Fitting a small binder against an HtrA protease

A lone histidine sits on a short strand of this target, with a valine on one side and a leucine and a proline on the other. Nearby strands and glycine-containing loops complete the site. The target is part of an HtrA protease/chaperone from Rubrobacteraceae, and the binder is a 94-residue miniprotein. All structures and binding effects described here were predicted by evaluating computer-modelled interfaces, and none was measured.

Target sequence: MPSEVAWRVAGALEERGSVKRGYLGILSQPVHLPSAQSAGLGEGRGGLLVVGVEDGSPAGKGGMLLGDILVSLDATPVADTDELQALLTGGRVGREVPVDVVRGGELQTLRVTIGERG

Starting binder: PYIFIDDKNGLVRAQAKDGNEYTVVVTPQGSLNVVGPEGLLQIIKPKVKFDKDMKMSARIDKDGTLRVEIRAKSGIVTVEVDKDDEVEWEFKPN

Here is the predicted structure of the unmutated complex.
Amino acid sequence: MPSEVAWRVAGALEERGSVKRGYLGILSQPVHLPSAQSAGLGEGRGGLLVVGVEDGSPAGKGGMLLGDILVSLDATPVADTDELQALLTGGRVGREVPVDVVRGGELQTLRVTIGERG
Amino acid sequence: PYIFIDDKNGLVRAQAKDGNEYTVVVTPQGSLNVVGPEGLLQIIKPKVKFDKDMKMSARIDKDGTLRVEIRAKSGIVTVEVDKDDEVEWEFKPN
């Protein structure tokens, strides 16, 4: 049904006015953390390896660095980019939240104020 | 197979002939994360300061070993990842 395609586009435009898109400003790739490199988080943990940090971004201002492995946002585990985007969209724009990273094999908690992207 | 190098961000991505993909990233603290197909293989702390002028190179040898060199002012860090995902590294000071 061609109207269903048009319906989805129209619905997305309407949601922009009511749904804020959260923003950290990182480039990342999913990575599996074996227990030896999980900093005590347990076996089979996943995370997001930071391979880029945008200048002036919320991530940069919050102290995220290249090579960090993002493992949780606001105490919720994150293992892929879809999970991260869902957490960023969930009403956290403008809030300072804890972001847990593995840095040099050690767990660290950063405080990051979630930004908004258009 | 391919090799991609981004000296600016301290990043090497490589695909070996068997299709396995590897990533080596140099952190601002001077550690290296070595990532293979099954995830993080090793975090290397060579106790070397890397700066924006660092230069990276990479190649895949005939036996399938990925070799990454990171040239810093104080010397060269070499990382080798063989086809069994075993990581070896060394630092050779200038």

In the starting model, the binder laid several strands across the site. Its fifth strand ran alongside the target's His32, while the neighbouring strands covered the target's Val31, Leu49, Val51 and Gly67.

The first variant changed asparagine 9 to glutamine, threonine 23 to serine, glutamine 29 to isoleucine and valine 35 to isoleucine. The original residues had touched the target's Leu66, Gln29, Arg103 and Val31, respectively. Predicted affinity fell sharply. No reliable bound arrangement emerged, so the loss could not be traced to any one mutation.

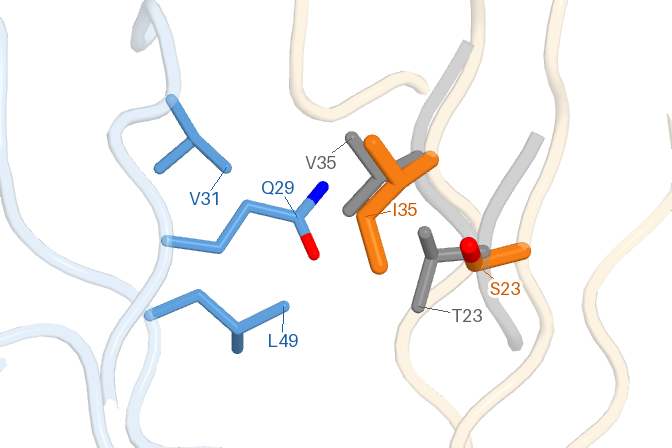
Valine 35 to isoleucine and threonine 23 to serine near the target's Gln29, Val31 and Leu49, with old side chains in gray, new ones in orange and target residues in blue. Only one of the repeated predictions is pictured each time, with dashes for its possible hydrogen bonds; some don't hold up in repeat predictions, and the text doesn't count them.

Threonine 27 to tyrosine was paired with asparagine 33 to isoleucine. The binder's Thr27 had rested against the target's Gly67, and Asn33 had hydrogen-bonded to that glycine's backbone. The modelled interface deteriorated badly, leaving the binder's position uncertain. Isoleucine's side chain cannot make that bond and tyrosine needs much more room than threonine, so either could have been responsible.

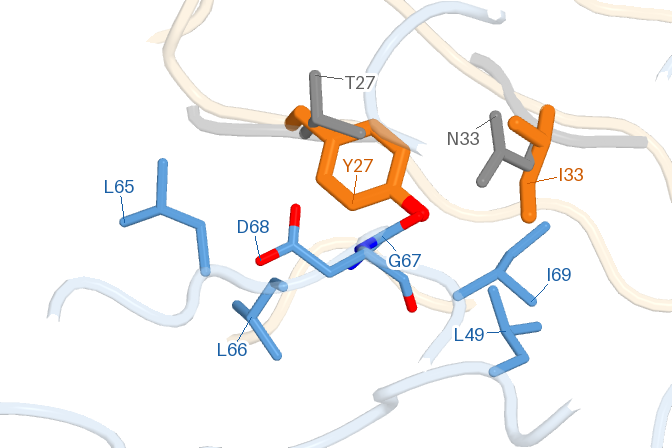
Threonine 27 to tyrosine and asparagine 33 to isoleucine, overlaid on the earlier pose near the target's Leu49, Leu66 and Gly67.

Another variant combined threonine 27 to phenylalanine, again beside the target's Gly67, with glutamate 38 to serine, in a loop that grazed the target's His32. It was expected to be a much weaker binder and could not be placed with confidence. A ring at position 27 may crowd the target's backbone, though neither ring was tested alone.

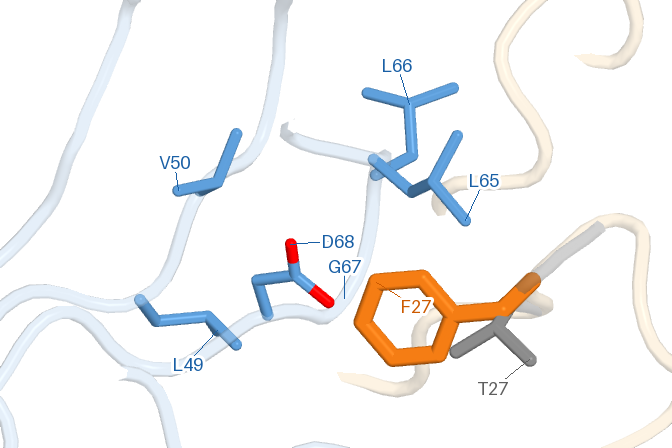
Threonine 27 to phenylalanine, overlaid on the earlier pose near the target's Leu65, Leu66 and Gly67.

Asparagine 33 to histidine, on its own, replaced the binder's hydrogen-bond partner for the target's Gly67 backbone. This was predicted to weaken binding. The histidine kept that bond, added one to the target's Gly104 backbone and packed against Ile69, but the binder's Thr27 lost Gly67, Ile43 stopped packing on Gly104, and Lys45 lost its hydrogen bond there. The larger ring apparently made its contacts at its neighbours' expense.

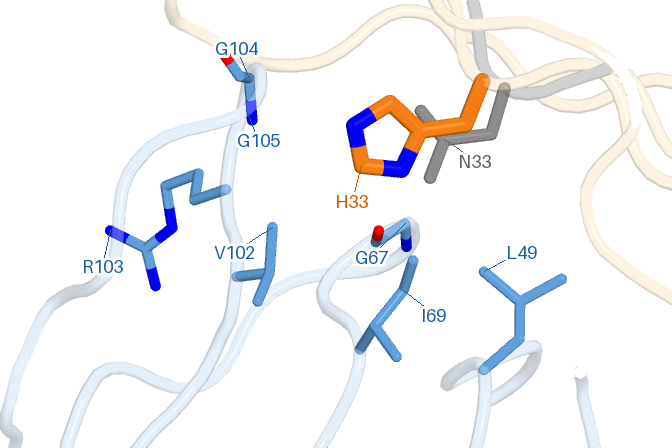
Asparagine 33 to histidine among the target's Gly67, Ile69 and Gly104.

Next came proline 28 to arginine and valine 35 to leucine, whose original side chains lay against the target's Leu65 and Val31. Predicted affinity dropped steeply, and the model gave no dependable complex. Losing proline may have loosened the binder's loop, or leucine may have fitted poorly where the shorter valine had been.

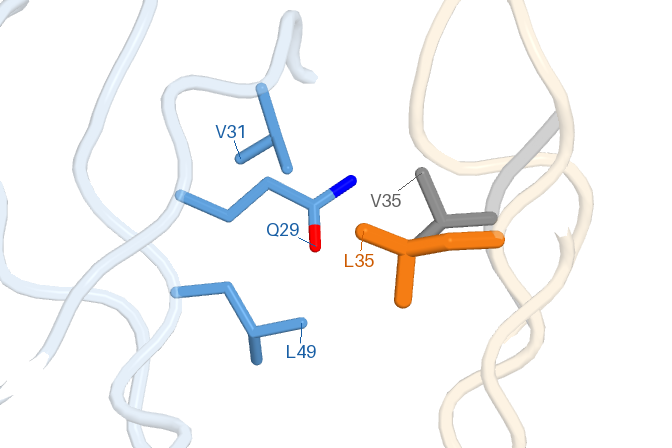
Valine 35 to leucine near the target's Gln29, Val31 and Leu49.

Threonine 23 to serine returned alongside leucine 40 to phenylalanine. The binder's Thr23 had hydrogen-bonded to the target's Gln29, while Leu40 had paired its backbone with the target's His32 and packed against Leu33 and Gln37. The pair was predicted to weaken binding greatly, with no trustworthy contacts left to inspect. Serine keeps a hydroxyl, but it favors a strand less than threonine does, so both mutations remained suspects.

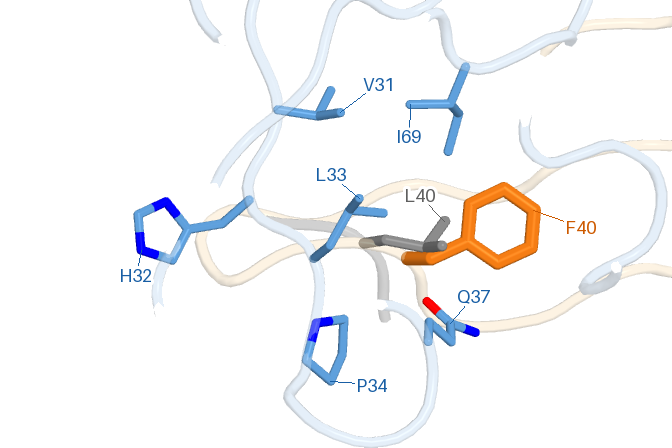
Leucine 40 to phenylalanine near the target's His32, Leu33 and Gln37.

A chemically conservative set followed: asparagine 9 to glutamine, valine 25 to leucine, valine 35 to leucine and isoleucine 43 to leucine. On the target, Asn9 had touched Leu66, Val25 had covered Leu49 and Gly67, Val35 had met Val31, and Ile43 had met Gly104. The modelled interface deteriorated severely, and the binder found no convincing seat. Valine and isoleucine branch close to the backbone and suit strands, so exchanging them for leucine may have altered the sheet as well as its surface.

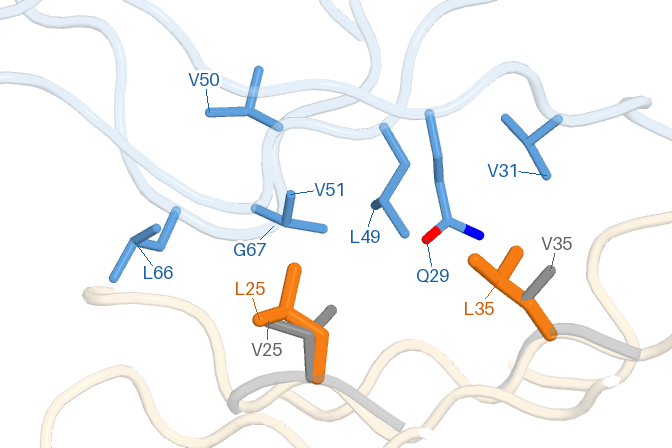
Valine 25 to leucine and valine 35 to leucine, overlaid on the earlier pose near the target's Val31, Leu49 and Gly67.

Asparagine 9 to alanine shortened the side chain touching the target's Leu66, and leucine 40 to phenylalanine again enlarged the one beside the target's Leu33 and Gln37. Predicted affinity fell a long way, without a credible docked structure. Phenylalanine had now fared poorly with different partners, suggesting that its ring was hard to accommodate here.

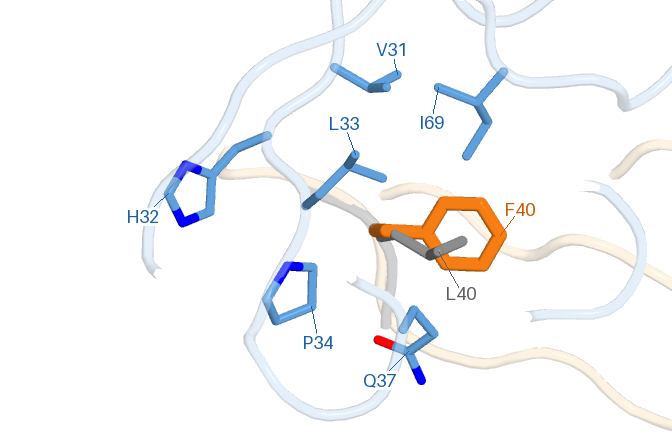
Leucine 40 to phenylalanine beside the target's Val31, Leu33, Pro34 and Gln37.

Glycine 39 to histidine added a side chain on the binder's fifth strand, where glycine had only brushed the target's Val31 and His32. The modelled interface improved greatly, and this variant replaced the starting binder as the best design so far. The binder's His39 and Leu41 now formed backbone hydrogen bonds with the target's His32, taking over from Leu40, and Leu41 packed against Val31. The binder's Arg13 lost its bond to the target's Gln29, and Thr27 eased off Gly67. Since the new bonds came from the backbone, the likely benefit was a better-aligned strand once the flexible glycine was gone, more than any special chemistry of histidine.

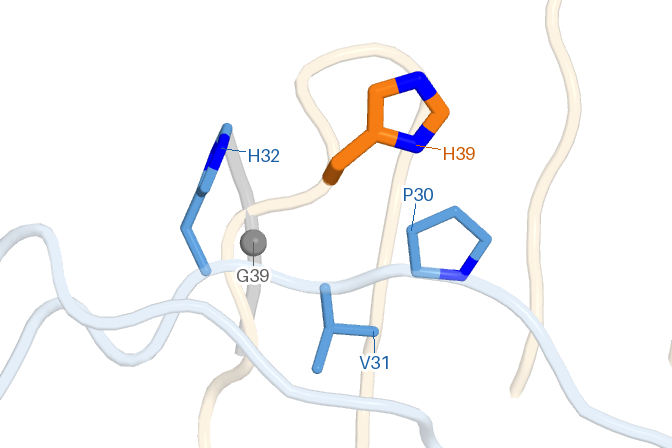
Glycine 39 to histidine beside the target's Pro30, Val31 and His32.

On that background, serine 31 to methionine was combined with isoleucine 43 to phenylalanine. Ser31 had made no consistent contact, and Ile43 now only skimmed the target's Gln37 and Gly105. Predicted affinity rose, and both mutations were carried forward. Met31 reached the target's Gly104, and Phe43 settled against Pro34, Gln37 and Ile69, although the binder's Lys45 lost its bond to Gly104 and Asn33 came away from Leu49. The larger nonpolar side chains probably filled unused space, but their shares of the gain could not be separated.

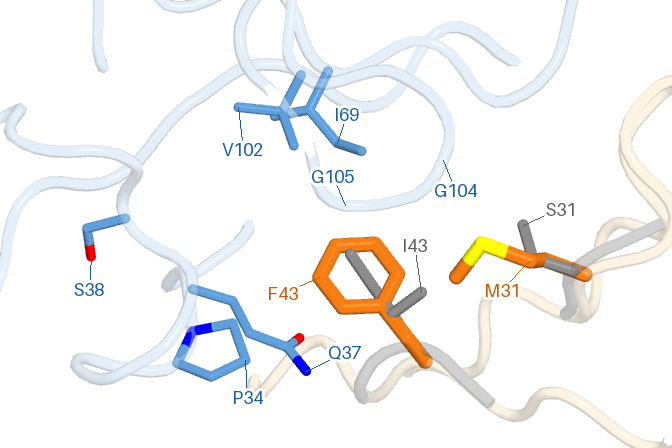
Isoleucine 43 to phenylalanine and serine 31 to methionine near the target's Pro34, Gln37, Ile69 and Gly104.

Threonine 23 to glutamine and leucine 41 to tyrosine came next. Thr23 had hydrogen-bonded to the target's Gln29, while Leu41 had packed on the target's Val31 and Ile69 and paired with His32. This variant was expected to be a far weaker binder, and its placement was unresolved. Tyrosine may have been too large and polar for the space leucine filled, though the longer side chain at position 23 could also have mattered.

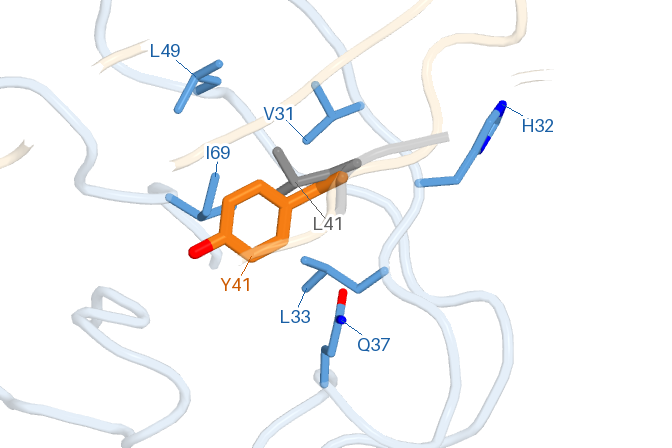
Leucine 41 to tyrosine among the target's Val31, His32, Leu33 and Ile69.

One variant brought together arginine 13 to methionine, methionine 31 to isoleucine, histidine 39 to glycine and phenylalanine 43 to isoleucine. The outgoing residues had contacted the target's Val51, Gly104, His32 and the patch around Pro34, respectively. Together the mutations were predicted to weaken binding substantially. Gly39 made no backbone bond to the target's His32, Leu40 resumed its old pairing, and Leu41 left Val31. Ile31 still touched Gly104, but Ile43 missed Pro34 and Ile69, and Met13 made little contact. The fifth strand seemed to have slipped back toward its original alignment.

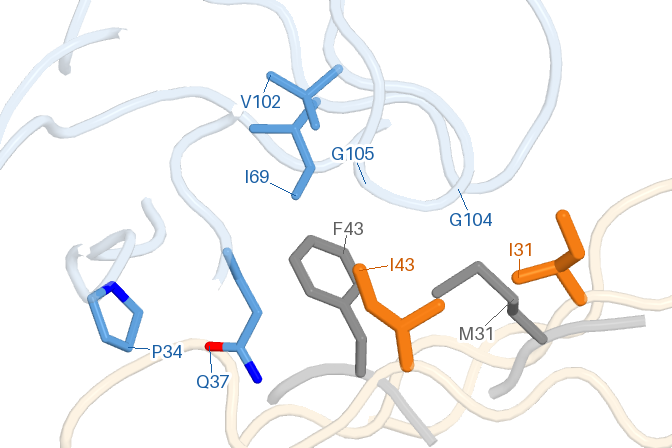
Phenylalanine 43 to isoleucine and methionine 31 to isoleucine near the target's Pro34, Gln37, Ile69 and Gly104.

Leucine 11 to glutamine, proline 28 to leucine, valine 35 to tyrosine and phenylalanine 43 to leucine were then tried together. On the target, Leu11 had covered Val51, Pro28 had lightly touched Leu65 and Leu66, Val35 had met Val31, and Phe43 had spanned Pro34, Gln37 and Ile69. Predicted affinity plunged, and no well-defined complex remained. Several nonpolar contacts had been altered at once, so the cause was unclear.

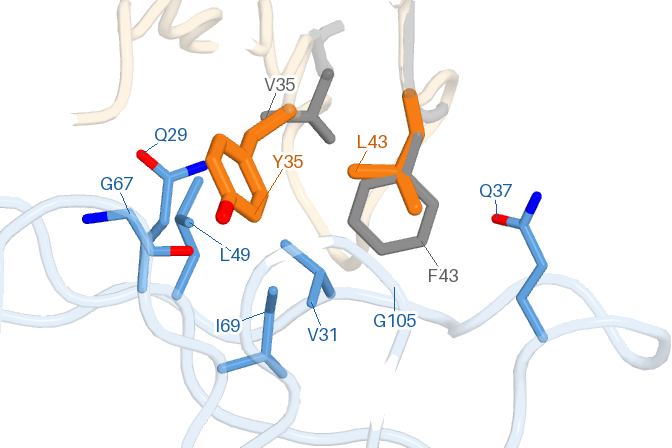
Valine 35 to tyrosine and phenylalanine 43 to leucine, overlaid on the earlier pose near the target's Val31, Gln37 and Ile69.

Leucine 41 to isoleucine simply moved a branch in the side chain lying against the target's Val31 and Ile69. The modelled interface deteriorated dramatically. The binder shifted, Ile41 only grazed the target's Gln37, and the backbone pairing with His32 passed from the binder's residues 39 and 41 to 38 and 40. Val35 also lost the target's Val31. Leucine's particular shape evidently helped hold the strand in line, since an equally large, equally greasy residue could not replace it.

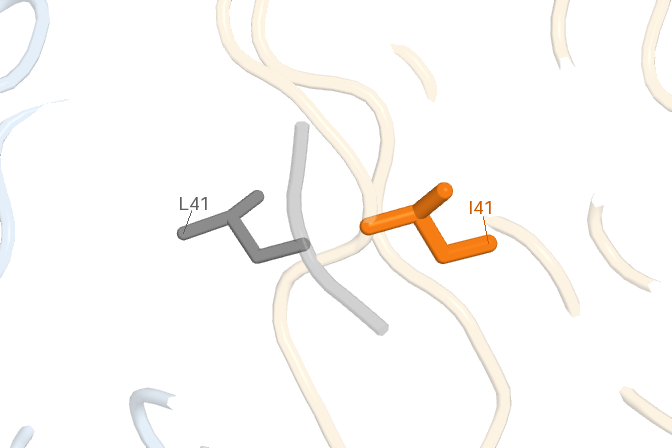
Leucine 41 to isoleucine, with the earlier binder overlaid on the new pose and no target residues drawn.

Arginine 13 to tyrosine, glutamate 21 to glutamine, glutamate 38 to serine and leucine 40 to glutamine made up the following variant. Arg13 had packed against the target's Val51, Glu21 had no regular partner, Glu38 had brushed the target's His32, and Leu40 had leaned on it. The set was predicted to strengthen binding and became the best design so far. Gln40 hydrogen-bonded to the backbone of the target's His32 and Leu33, and Leu41 gained contact with Pro34. Tyr13 and Gln21 made no lasting contact, and Ser38 remained marginal. An amide suits exposed backbone, making Gln40 the most visible explanation, though it was never tested alone.

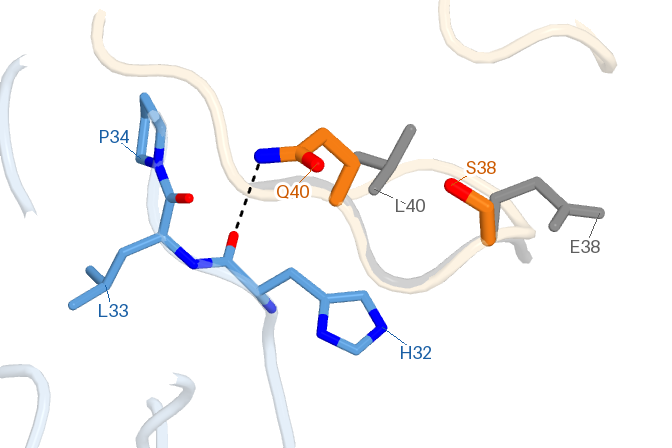
Leucine 40 to glutamine and glutamate 38 to serine beside the target's His32, Leu33 and Pro34.

Threonine 27 to isoleucine enlarged a residue that by now only skirted the target's Leu66 and Gly67. Predicted affinity fell. Ile27 did pack against Gly67, as did the binder's Val25, but Gln40 lost its bond to the target's Leu33, Thr23 packed less against the target's Gln29, and the binder's own Gln29 left Arg103. As with the rings tried earlier, extra bulk here may have pushed the binder out of position elsewhere.

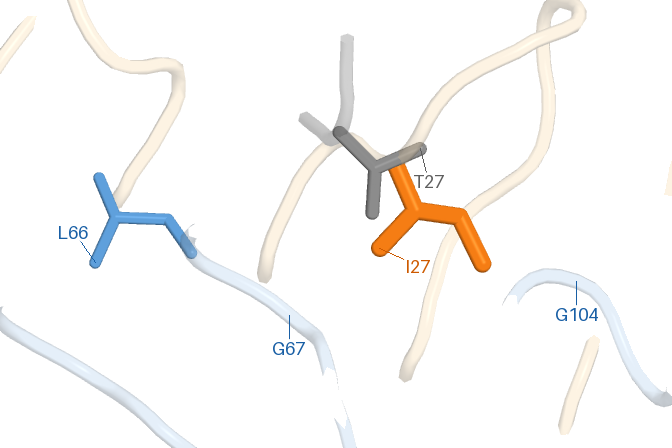
Threonine 27 to isoleucine near the target's Leu66, Gly67 and Gly104.

The best design overall therefore kept Thr27 and carried Tyr13, Gln21, Met31, Ser38, His39, Gln40 and Phe43. Its interface was modelled with confidence, and it was expected to be a much stronger binder than the starting protein.

Final binder: PYIFIDDKNGLVYAQAKDGNQYTVVVTPQGMLNVVGPSHQLQFIKPKVKFDKDMKMSARIDKDGTLRVEIRAKSGIVTVEVDKDDEVEWEFKPN

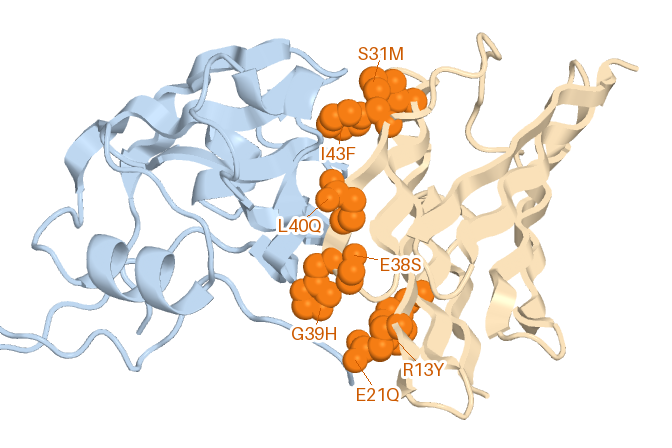
The whole final complex, with the target in pale blue, the binder in pale orange and the side chains that differ from the start as orange spheres.

For this target, the predictions favor a binder strand that pairs with the backbone of His32 through positions 39 and 41. That meant histidine in place of glycine at 39, and specifically leucine at 41 to cover the target's Val31, Pro34 and Ile69. Around this anchor, the best model had an amide at 40 for the target's exposed backbone, an aromatic ring at 43 against Pro34, Gln37 and Ile69, and methionine at 31 over Gly104, although each arrived with other mutations.

Across the rest of the binder, the predictions favor keeping compact residues: Thr23 for the target's Gln29, Asn33 for the Gly67 backbone and Val35 for Val31, with Leu11 and Pro28 covering Val51 and Leu65. They argue against extra bulk at 27 or 33 and against isoleucine at 41. Larger residues at 35, phenylalanine at 40 and tyrosine at 41 also look risky, though these were tried only in combinations.